# Shaping a nanobody against a DUF6924 protein

Our target was a DUF6924 domain-containing protein from Actinomycetes. The site was a patchwork of loops and helices, rich in acidic side chains with hydrophobic ones scattered among them. All the structures and binding effects you will meet here came from computer prediction, not from laboratory measurement.

The target sequence: MALPEPEDLTSLVLRTDFSSDAAWEGVRAAIDGSDEYRHATYVSDRSFSGVSVQALVDADAAADDDDKLCYLFVADTITMTDEEHPLLAVDLYDEPGRTFRVPPHWYADISANLTIANMDFAEFADAVDASGTFRGFDGG

The starting nanobody: QLQLVESGGGLVQAGGSLRLSCTASGSFYLQGWFRQGPGKEREFVAVIAGSSGSTYYVDSVKGRFTISRDNAKNTLYLQMNSLKSEDTAVYYCAAQKSRRDKWDYWGKGTRVTVSS

In silico complex, binder last:
């Protein structure tokens, strides 16, 4: 399994739940509504249905160096069904398999900083609330 | 051998304009400008993607600064308009050679002073 390549200056947002196209469109709309720079490459490919975090880590580890990613975002069953639509951020580089949840209105800031290596994945992952969700550096 | 050399810094009045240049050869994943004001940490300013030409800016410079690249001259530019005193800084040209190479390549910097 090869991971899709994001467009320049964007992060990969990978759909892994295909139970509702309407839910997916709602997730995309929530992200796009707060992201005027288009920091996302959306991938809706059924071959990734139900793919685990570990499978994503393994796929990236097996990729050629030029194709490796540093992180990605996953739109999973929780993303589709929870009213906040929290994405799952997944580290692939510093701490492969580390995750945290991202509400769509934080997506643009997190995506931009990770894409240009202005901040590390851990800086966001260490700042989550008790639920594992990023809500700002002061707990939001 | 990869070398980044900035030029174009100087003294300018608030509201004025200045254009910075950075000569660099080779292919890059990203090229960009960072700056460090007096007593502050270095901060991101602008980036351009080597293949697509897509750009991104820190909010404080949007609409005032434009990053561009002339591939024939191997030169990265930062056009700075409507300059403010808070833009006073040493400006650094930087590059990432690949997606996993963080900002590993830096110039020595060029000073911009904006007087009120």
């Amino acid at each position: 399994m090869a991971l899709p390549e994001p467009e320049d200056l964007t992060s990969l947002v990978l759909r892994t739940d295909f139970s509702s196209d309407a839910a997916w469109e709602g997730v995309r709309a929530a992200i796009d509504g707060s992201d005027e720079y288009r920091h996302a490459t959306y991938v809706s490919d059924r071959s990734f249905s139900g793919v685990s975090v570990q499978a994503l880590v393994d796929a990236d580890a097996a990729a050629d160096d030029d194709d490796k990613l540093c992180y990605l975002f996953v739109a999973d069953t929780i993303t589709m069904t929870d009213e906040e639509h929290p994405l799952l951020a997944v580290d692939l580089y510093d701490e492969p398999g580390r995750t945290f949840r991202v509400p769509p209105h934080w997506y643009a800031d997190i995506s931009a900083n990770l894409t240009i290596a202005n901040m590390d994945f851990a800086e966001f992952a260490d700042a989550v609330d008790a639920s594992g969700t990023f809500r700002g550096f002061d707990g939001g | 051998q990869l070398q980044l050399v900035e030029s174009g810094g100087g003294l300018v009045q608030a509201g004025g304009s200045l254009r910075l240049s950075c000569t660099a050869s080779g292919s890059f994943y990203l090229q960009g400008w960072f700056r460090q004001g007096p007593g502050k940490e270095r901060e991101f300013v602008a980036v351009i993607a080597g293949s697509s030409g897509s750009t991104y800016y820190v909010d404080s410079v949007k609409g005032r600064f434009t990053i561009s690249r002339d591939n024939a001259k191997n030169t990265l530019y930062l056009q700075m308009n409507s300059l403010k005193s808070e833009d006073t800084a040493v400006y650094y040209c930087a590059a990432q050679k690949s997606r996993r190479d963080k900002w590993d390549y830096w110039g020595k910097g060029t000073r911009v002073t904006v007087s009120s």

Numbering runs sequentially along each chain and follows no antibody scheme. Every mutation was made in the binder, on the best design so far, which we will call the incumbent.

## 1. Positions 100 and 102

We begin with arginine 100 to methionine and lysine 102 to isoleucine. Arg100 had formed a salt bridge with target Asp60, hydrogen-bonded to the target backbone, and rested against its Lys68, Cys70 and Tyr93. Lys102 had paired with target Asp120.

Judged against the incumbent, this variant's predicted hold was looser, and it was dropped. Met100 lay against target Asp65, Lys68 and Tyr93, and Ile102 against Ala117. Both salt bridges were gone, but we cannot divide the blame between the mutations.

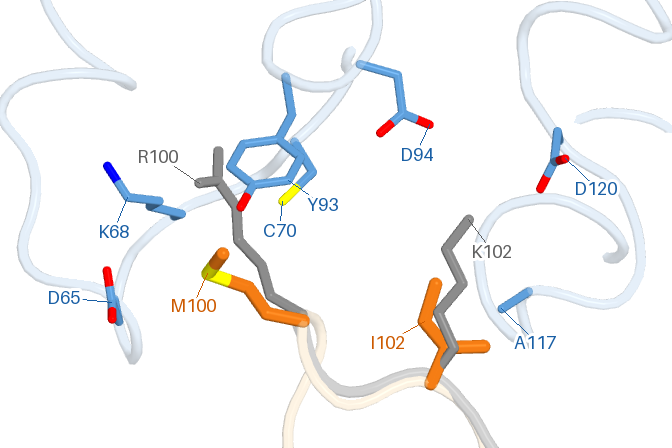
Arginine 100 to methionine and lysine 102 to isoleucine, with old side chains gray, new ones orange, and target residues including Lys68, Tyr93 and Asp120 blue. Dashes in these pictures mark polar contacts in a single prediction; the text goes by what most predictions agree on, which may be fewer bonds.

## 2. Positions 49 and 103

Next came alanine 49 to valine and tryptophan 103 to isoleucine. Ala49 had touched target Asp8 and Leu9, while Trp103 had hydrogen-bonded to the backbone of target Ile116.

As a result of these mutations, predicted affinity decreased. Val49 kept the same partners, and Ile103 touched target Ala117 but had no side-chain donor. Binder Ser51 and Ser52 also lost hydrogen bonds to target Asp8, so either mutation could have been responsible.

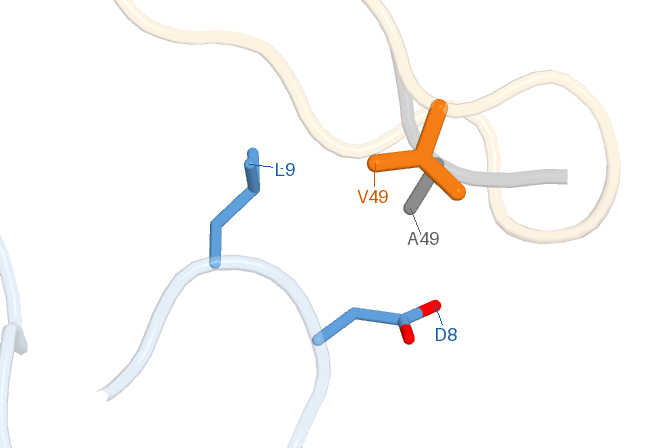
Alanine 49 to valine, beside target Asp8 and Leu9.

## 3. Position 30

This variant changed leucine 30 to phenylalanine. The leucine had leaned on target Leu9.

Carrying phenylalanine, the modelled complex appeared more stable, and the variant became the incumbent. The ring kept Leu9 and also reached target Thr115 and Ile116. Extending to that helix probably outweighed the loss of a salt bridge between binder Lys62 and target Glu36.

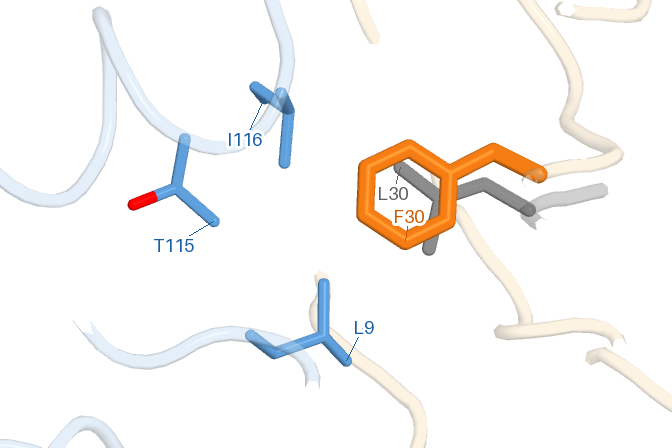
Leucine 30 to phenylalanine, with target Leu9, Thr115 and Ile116.

## 4. Position 99

Now consider arginine 99 to methionine. On the target, the arginine had made a salt bridge with Glu5, bonded to the Lys68 backbone and rested on Leu69.

Were the binder to take on this mutation, the predicted result would be a large loss of binding. Met99 only grazed target Glu5, Lys68 and Cys70, and neighbouring binder Arg100 lost hydrogen bonds too. Methionine offered length without charge or donors, which was probably the trouble.

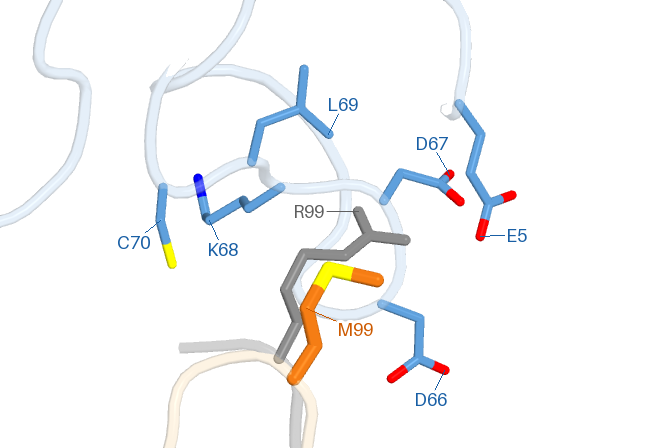
Arginine 99 to methionine, near target Glu5, Lys68 and Leu69.

## 5. Positions 50 and 96

Here glycine 50 to serine accompanied glutamine 96 to arginine. Gly50 had no lasting contact with the target, and Gln96 had hydrogen-bonded to the backbone of target Ile116.

Once both were in the sequence, computed affinity was lower. Ser50 found no partner, while Arg96 bonded to the backbone of target Thr115 and touched Ala117. Binder Phe30 lost its contacts with target Thr115 and Ile116, a possible cause that cannot be pinned on either mutation.

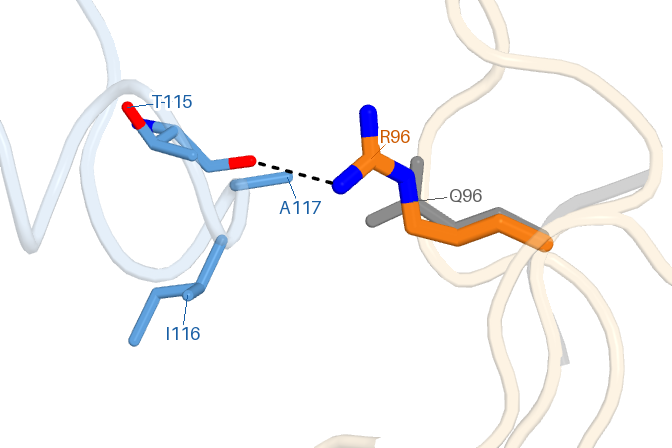
Glutamine 96 to arginine, with target Thr115, Ile116 and Ala117.

## 6. Positions 51 and 99

This variant combined serine 51 to arginine with arginine 99 to tyrosine. Ser51 had hydrogen-bonded to target Asp8, and Arg99 had engaged target Glu5, Lys68 and Leu69.

Against the incumbent, its predicted grip was far looser. Arg51 formed salt bridges with target Glu5 and Asp8, but Tyr99 kept only Leu69. As with methionine, binder Arg100 lost hydrogen bonds, suggesting that Arg99 steadied its loop in a way a charge elsewhere could not.

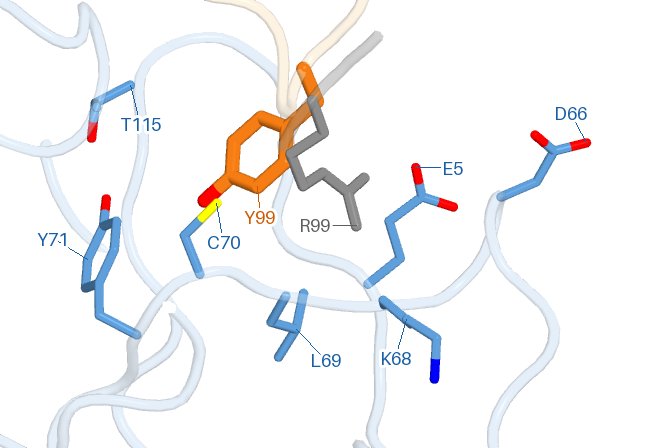
Arginine 99 to tyrosine, near target Glu5, Lys68 and Leu69.

## 7. Positions 30 and 102

Then came phenylalanine 30 to lysine and lysine 102 to alanine. Phe30 had covered target Leu9, Thr115 and Ile116, and Lys102 had paired with target Asp120.

With these mutations, predicted affinity fell sharply. Lys30 touched target Leu9 and bonded to the Thr115 backbone, while Ala102 made no steady contact. Losing the salt bridge, the ring's packing or both could account for the fall.

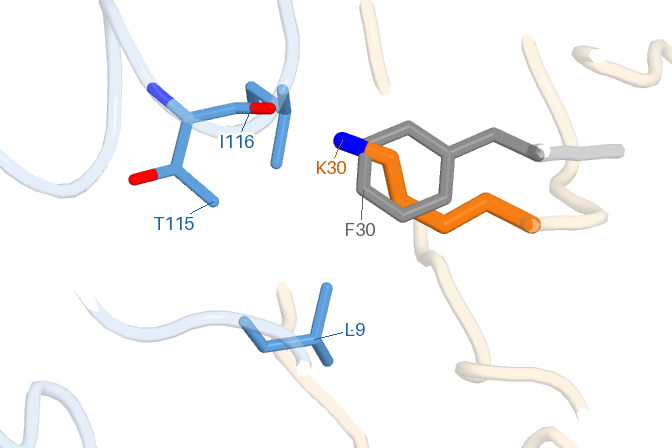
Phenylalanine 30 to lysine, with target Leu9, Thr115 and Ile116.

## 8. Positions 30 and 56

Take phenylalanine 30 to isoleucine together with tyrosine 56 to arginine. Phe30 had spanned target Leu9, Thr115 and Ile116, and Tyr56 had sat against target Ala112.

Carrying this pair, the modelled complex appeared less stable than the incumbent. Ile30 merely brushed target Leu9 and Ile116, and Arg56 lay against target Leu9 and Tyr37. Isoleucine may have lacked reach, though the arginine could also have contributed.

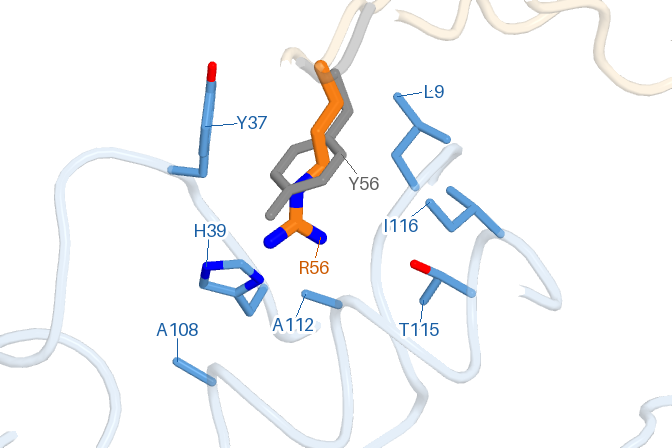
Tyrosine 56 to arginine, among target Leu9, Tyr37, His39 and Ala112.

## 9. Positions 96 and 100

The next pair was glutamine 96 to tyrosine and arginine 100 to isoleucine. Gln96 had bonded to the backbone of target Ile116. Arg100 had made hydrogen bonds and a salt bridge to target Asp60, while lying close to the target's positively charged Lys68.

Taking on both brought a predicted improvement in binding, and this became the incumbent. Tyr96 rested on target Ala117, and Ile100 on target Asp65, Lys68 and Tyr93. Packing there without charge repulsion may have been worth more than the lost polar bonds, although this variant alone could not separate the mutations.

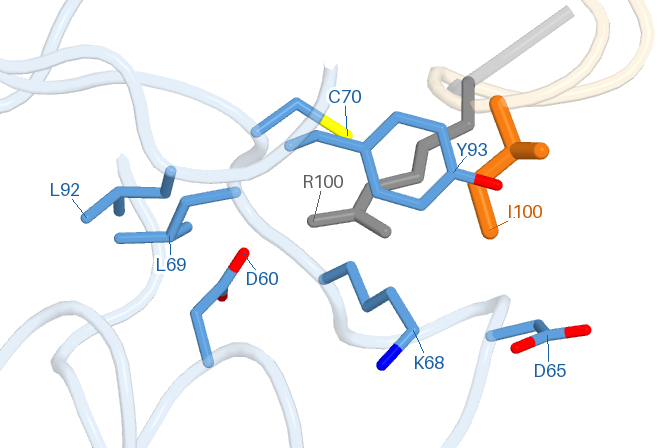
Arginine 100 to isoleucine, with target Asp60, Asp65, Lys68 and Tyr93.

## 10. Positions 30 and 54

Phenylalanine 30 to glutamate arrived with serine 54 to valine. Both old residues had touched target Leu9, and Phe30 had also reached target Thr115.

Once these were in place, expected affinity was much lower. Val54 still touched target Leu9, but Glu30 gave up the ring's packing and put a negative charge near target Asp8. That repulsion seemed the likelier culprit, though it was not tested alone.

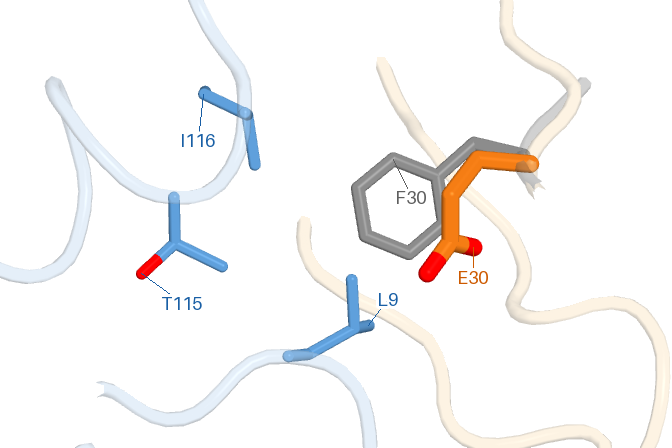
Phenylalanine 30 to glutamate, with target Leu9, Thr115 and Ile116.

## 11. Positions 98 and 100

This variant carried serine 98 to proline and isoleucine 100 to leucine. Ser98 had no regular partner, while Ile100 had nestled against target Asp65, Lys68 and Tyr93.

Judged against the incumbent, its predicted hold was far looser. The binder could not be placed reliably on the target, so there were no contacts to explain the result. Proline restricts the backbone and might have distorted the loop, but that is conjecture.

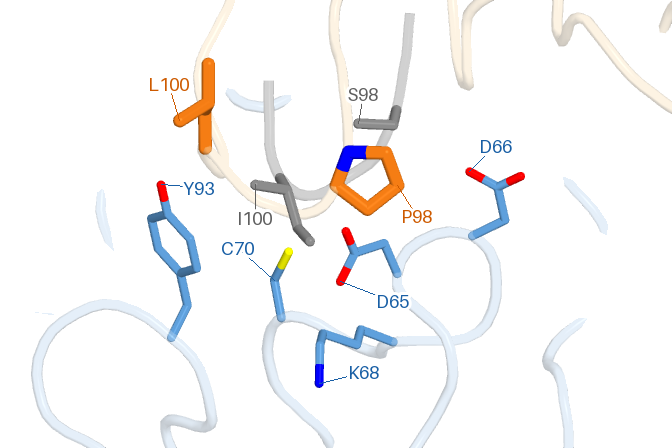
Serine 98 to proline and isoleucine 100 to leucine, with target Asp65, Lys68 and Tyr93.

## 12. Positions 28 and 96

We turn to phenylalanine 28 to tyrosine and tyrosine 96 to arginine. Phe28 had made no persistent contact, and Tyr96 had leaned on target Ala117.

After these mutations, predicted affinity roughly held, and the incumbent stayed. Tyr28 remained unengaged. Arg96 kept target Ala117 and added a bond to the Thr115 backbone, a gain perhaps offset by the packing that binder Arg99 and Lys102 lost.

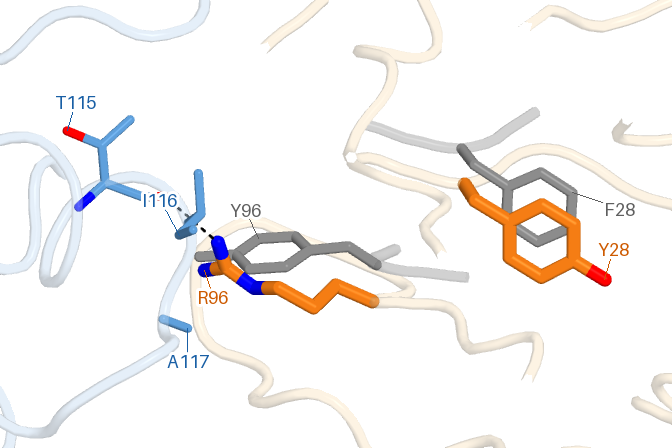
Phenylalanine 28 to tyrosine and tyrosine 96 to arginine, with target Thr115, Ile116 and Ala117.

## 13. Position 100

Here the sole mutation was isoleucine 100 to arginine, restoring the starting residue. Ile100 had touched target Asp65, Lys68 and Tyr93.

Carrying arginine again, the modelled complex appeared much less stable than the incumbent. The salt bridge to target Asp60 returned, and so did the closeness to target Lys68. This comparison isolated position 100: with binder Tyr96 present, isoleucine was strongly favored. Repulsion and the cost of stripping water from arginine plausibly outweighed its bonds.

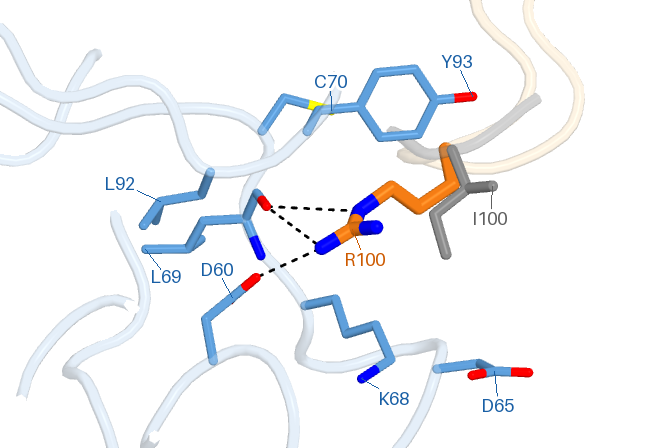
Isoleucine 100 to arginine, with target Asp60, Lys68 and Tyr93.

## 14. Positions 30 and 96

Phenylalanine 30 to glutamine was paired with tyrosine 96 to arginine. Phe30 had rested on target Leu9 and Thr115, and Tyr96 on target Ala117.

When the binder took on both, the predicted result was improved binding, and we had a new incumbent. Gln30 and Arg96 each hydrogen-bonded to the backbone of target Thr115, Arg96 kept Ala117, and binder Val47 reached target Ile116. Variants with Arg96 had brought no gain alongside Phe30, so glutamine may have suited it better, though glutamine was never tried alone.

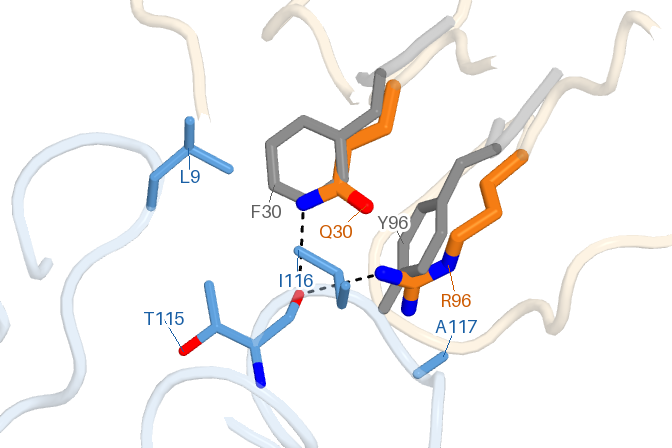
Phenylalanine 30 to glutamine and tyrosine 96 to arginine, with target Leu9, Thr115 and Ala117.

## 15. Positions 55 and 96

Next were threonine 55 to phenylalanine and arginine 96 to valine. Thr55 had skimmed target Leu9, and Arg96 had engaged target Thr115 and Ala117.

With both in the sequence, computed affinity was far lower. Phe55 likewise only skimmed target Leu9, while Val96 lost steady contact. Valine, short and without a side-chain donor, was the likelier cause, though the phenylalanine could not be cleared.

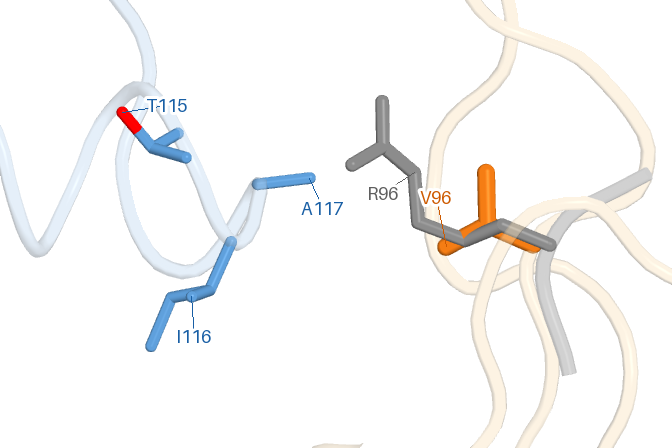
Arginine 96 to valine, with target Thr115, Ile116 and Ala117.

## 16. Position 54

This variant changed serine 54 to glutamate. The serine had sat against target Leu9.

Its predicted hold was neither clearly firmer nor looser, so the incumbent stayed. Glu54 kept the same contact, suggesting some tolerance at this position.

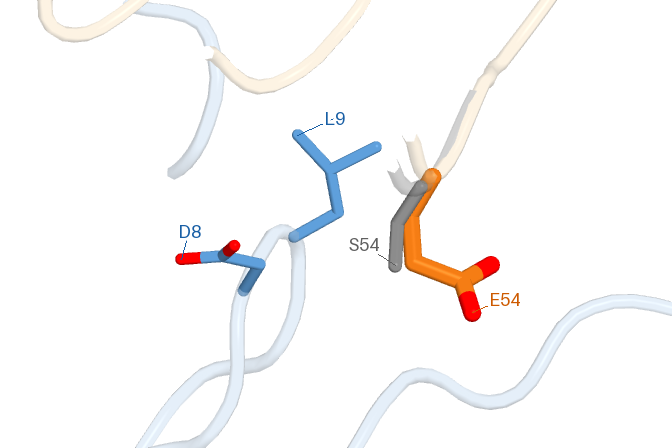
Serine 54 to glutamate, beside target Asp8 and Leu9.

## 17. Position 51

Now take serine 51 to threonine. The serine had hydrogen-bonded to target Asp8.

With this mutation, predicted affinity held about level, and serine was kept. Thr51 scarcely reached target Asp8, while binder Tyr56 gained contact with target His39. Perhaps the bond mattered little, or the new contact made up for it.

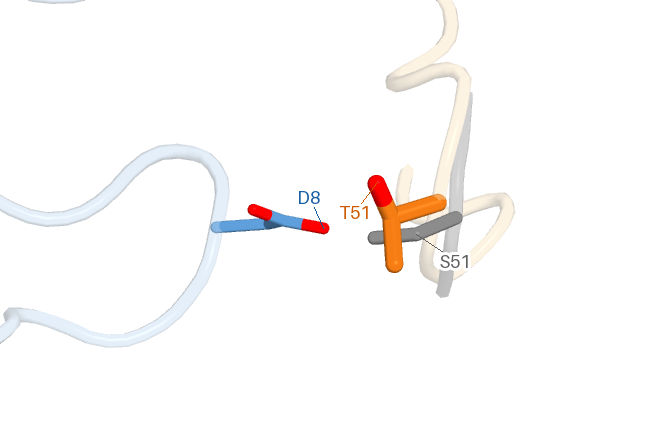
Serine 51 to threonine, beside target Asp8.

## What this target wants from a binder

The best design was variant 14, predicted to bind far better than the start and modelled with a confident interface. Its net mutations were leucine 30 to glutamine, glutamine 96 to arginine and arginine 100 to isoleucine.

Its sequence: QLQLVESGGGLVQAGGSLRLSCTASGSFYQQGWFRQGPGKEREFVAVIAGSSGSTYYVDSVKGRFTISRDNAKNTLYLQMNSLKSEDTAVYYCAARKSRIDKWDYWGKGTRVTVSS

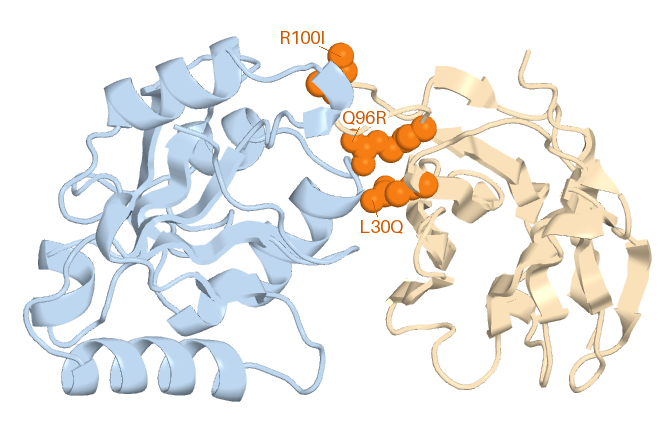
The whole final complex, with the target pale blue, the binder pale orange and side chains that differ from the start as orange spheres.

So what should you take away? The predictions favored arginine at binder position 99, reaching target Glu5 and the Lys68 backbone, next to an uncharged isoleucine at 100, lying against target Lys68 and Tyr93. They also favored hydrogen-bond donors at 30 and 96, glutamine and arginine together, meeting the backbone of target Thr115.

On the weaker evidence of paired mutations, they favored keeping binder Lys102, which paired with target Asp94 and Asp120 in the best design, and Trp103, which bonded to the backbone of target Ile116. Binder positions 51 and 54 tolerated threonine and glutamate respectively.

They argued against an uncharged residue at 99 and arginine at 100 and, less certainly, against an acid at 30, valine at 96 and proline at 98. Acidic as this site was, the predictions favored positive charge only where its immediate neighbours suited it.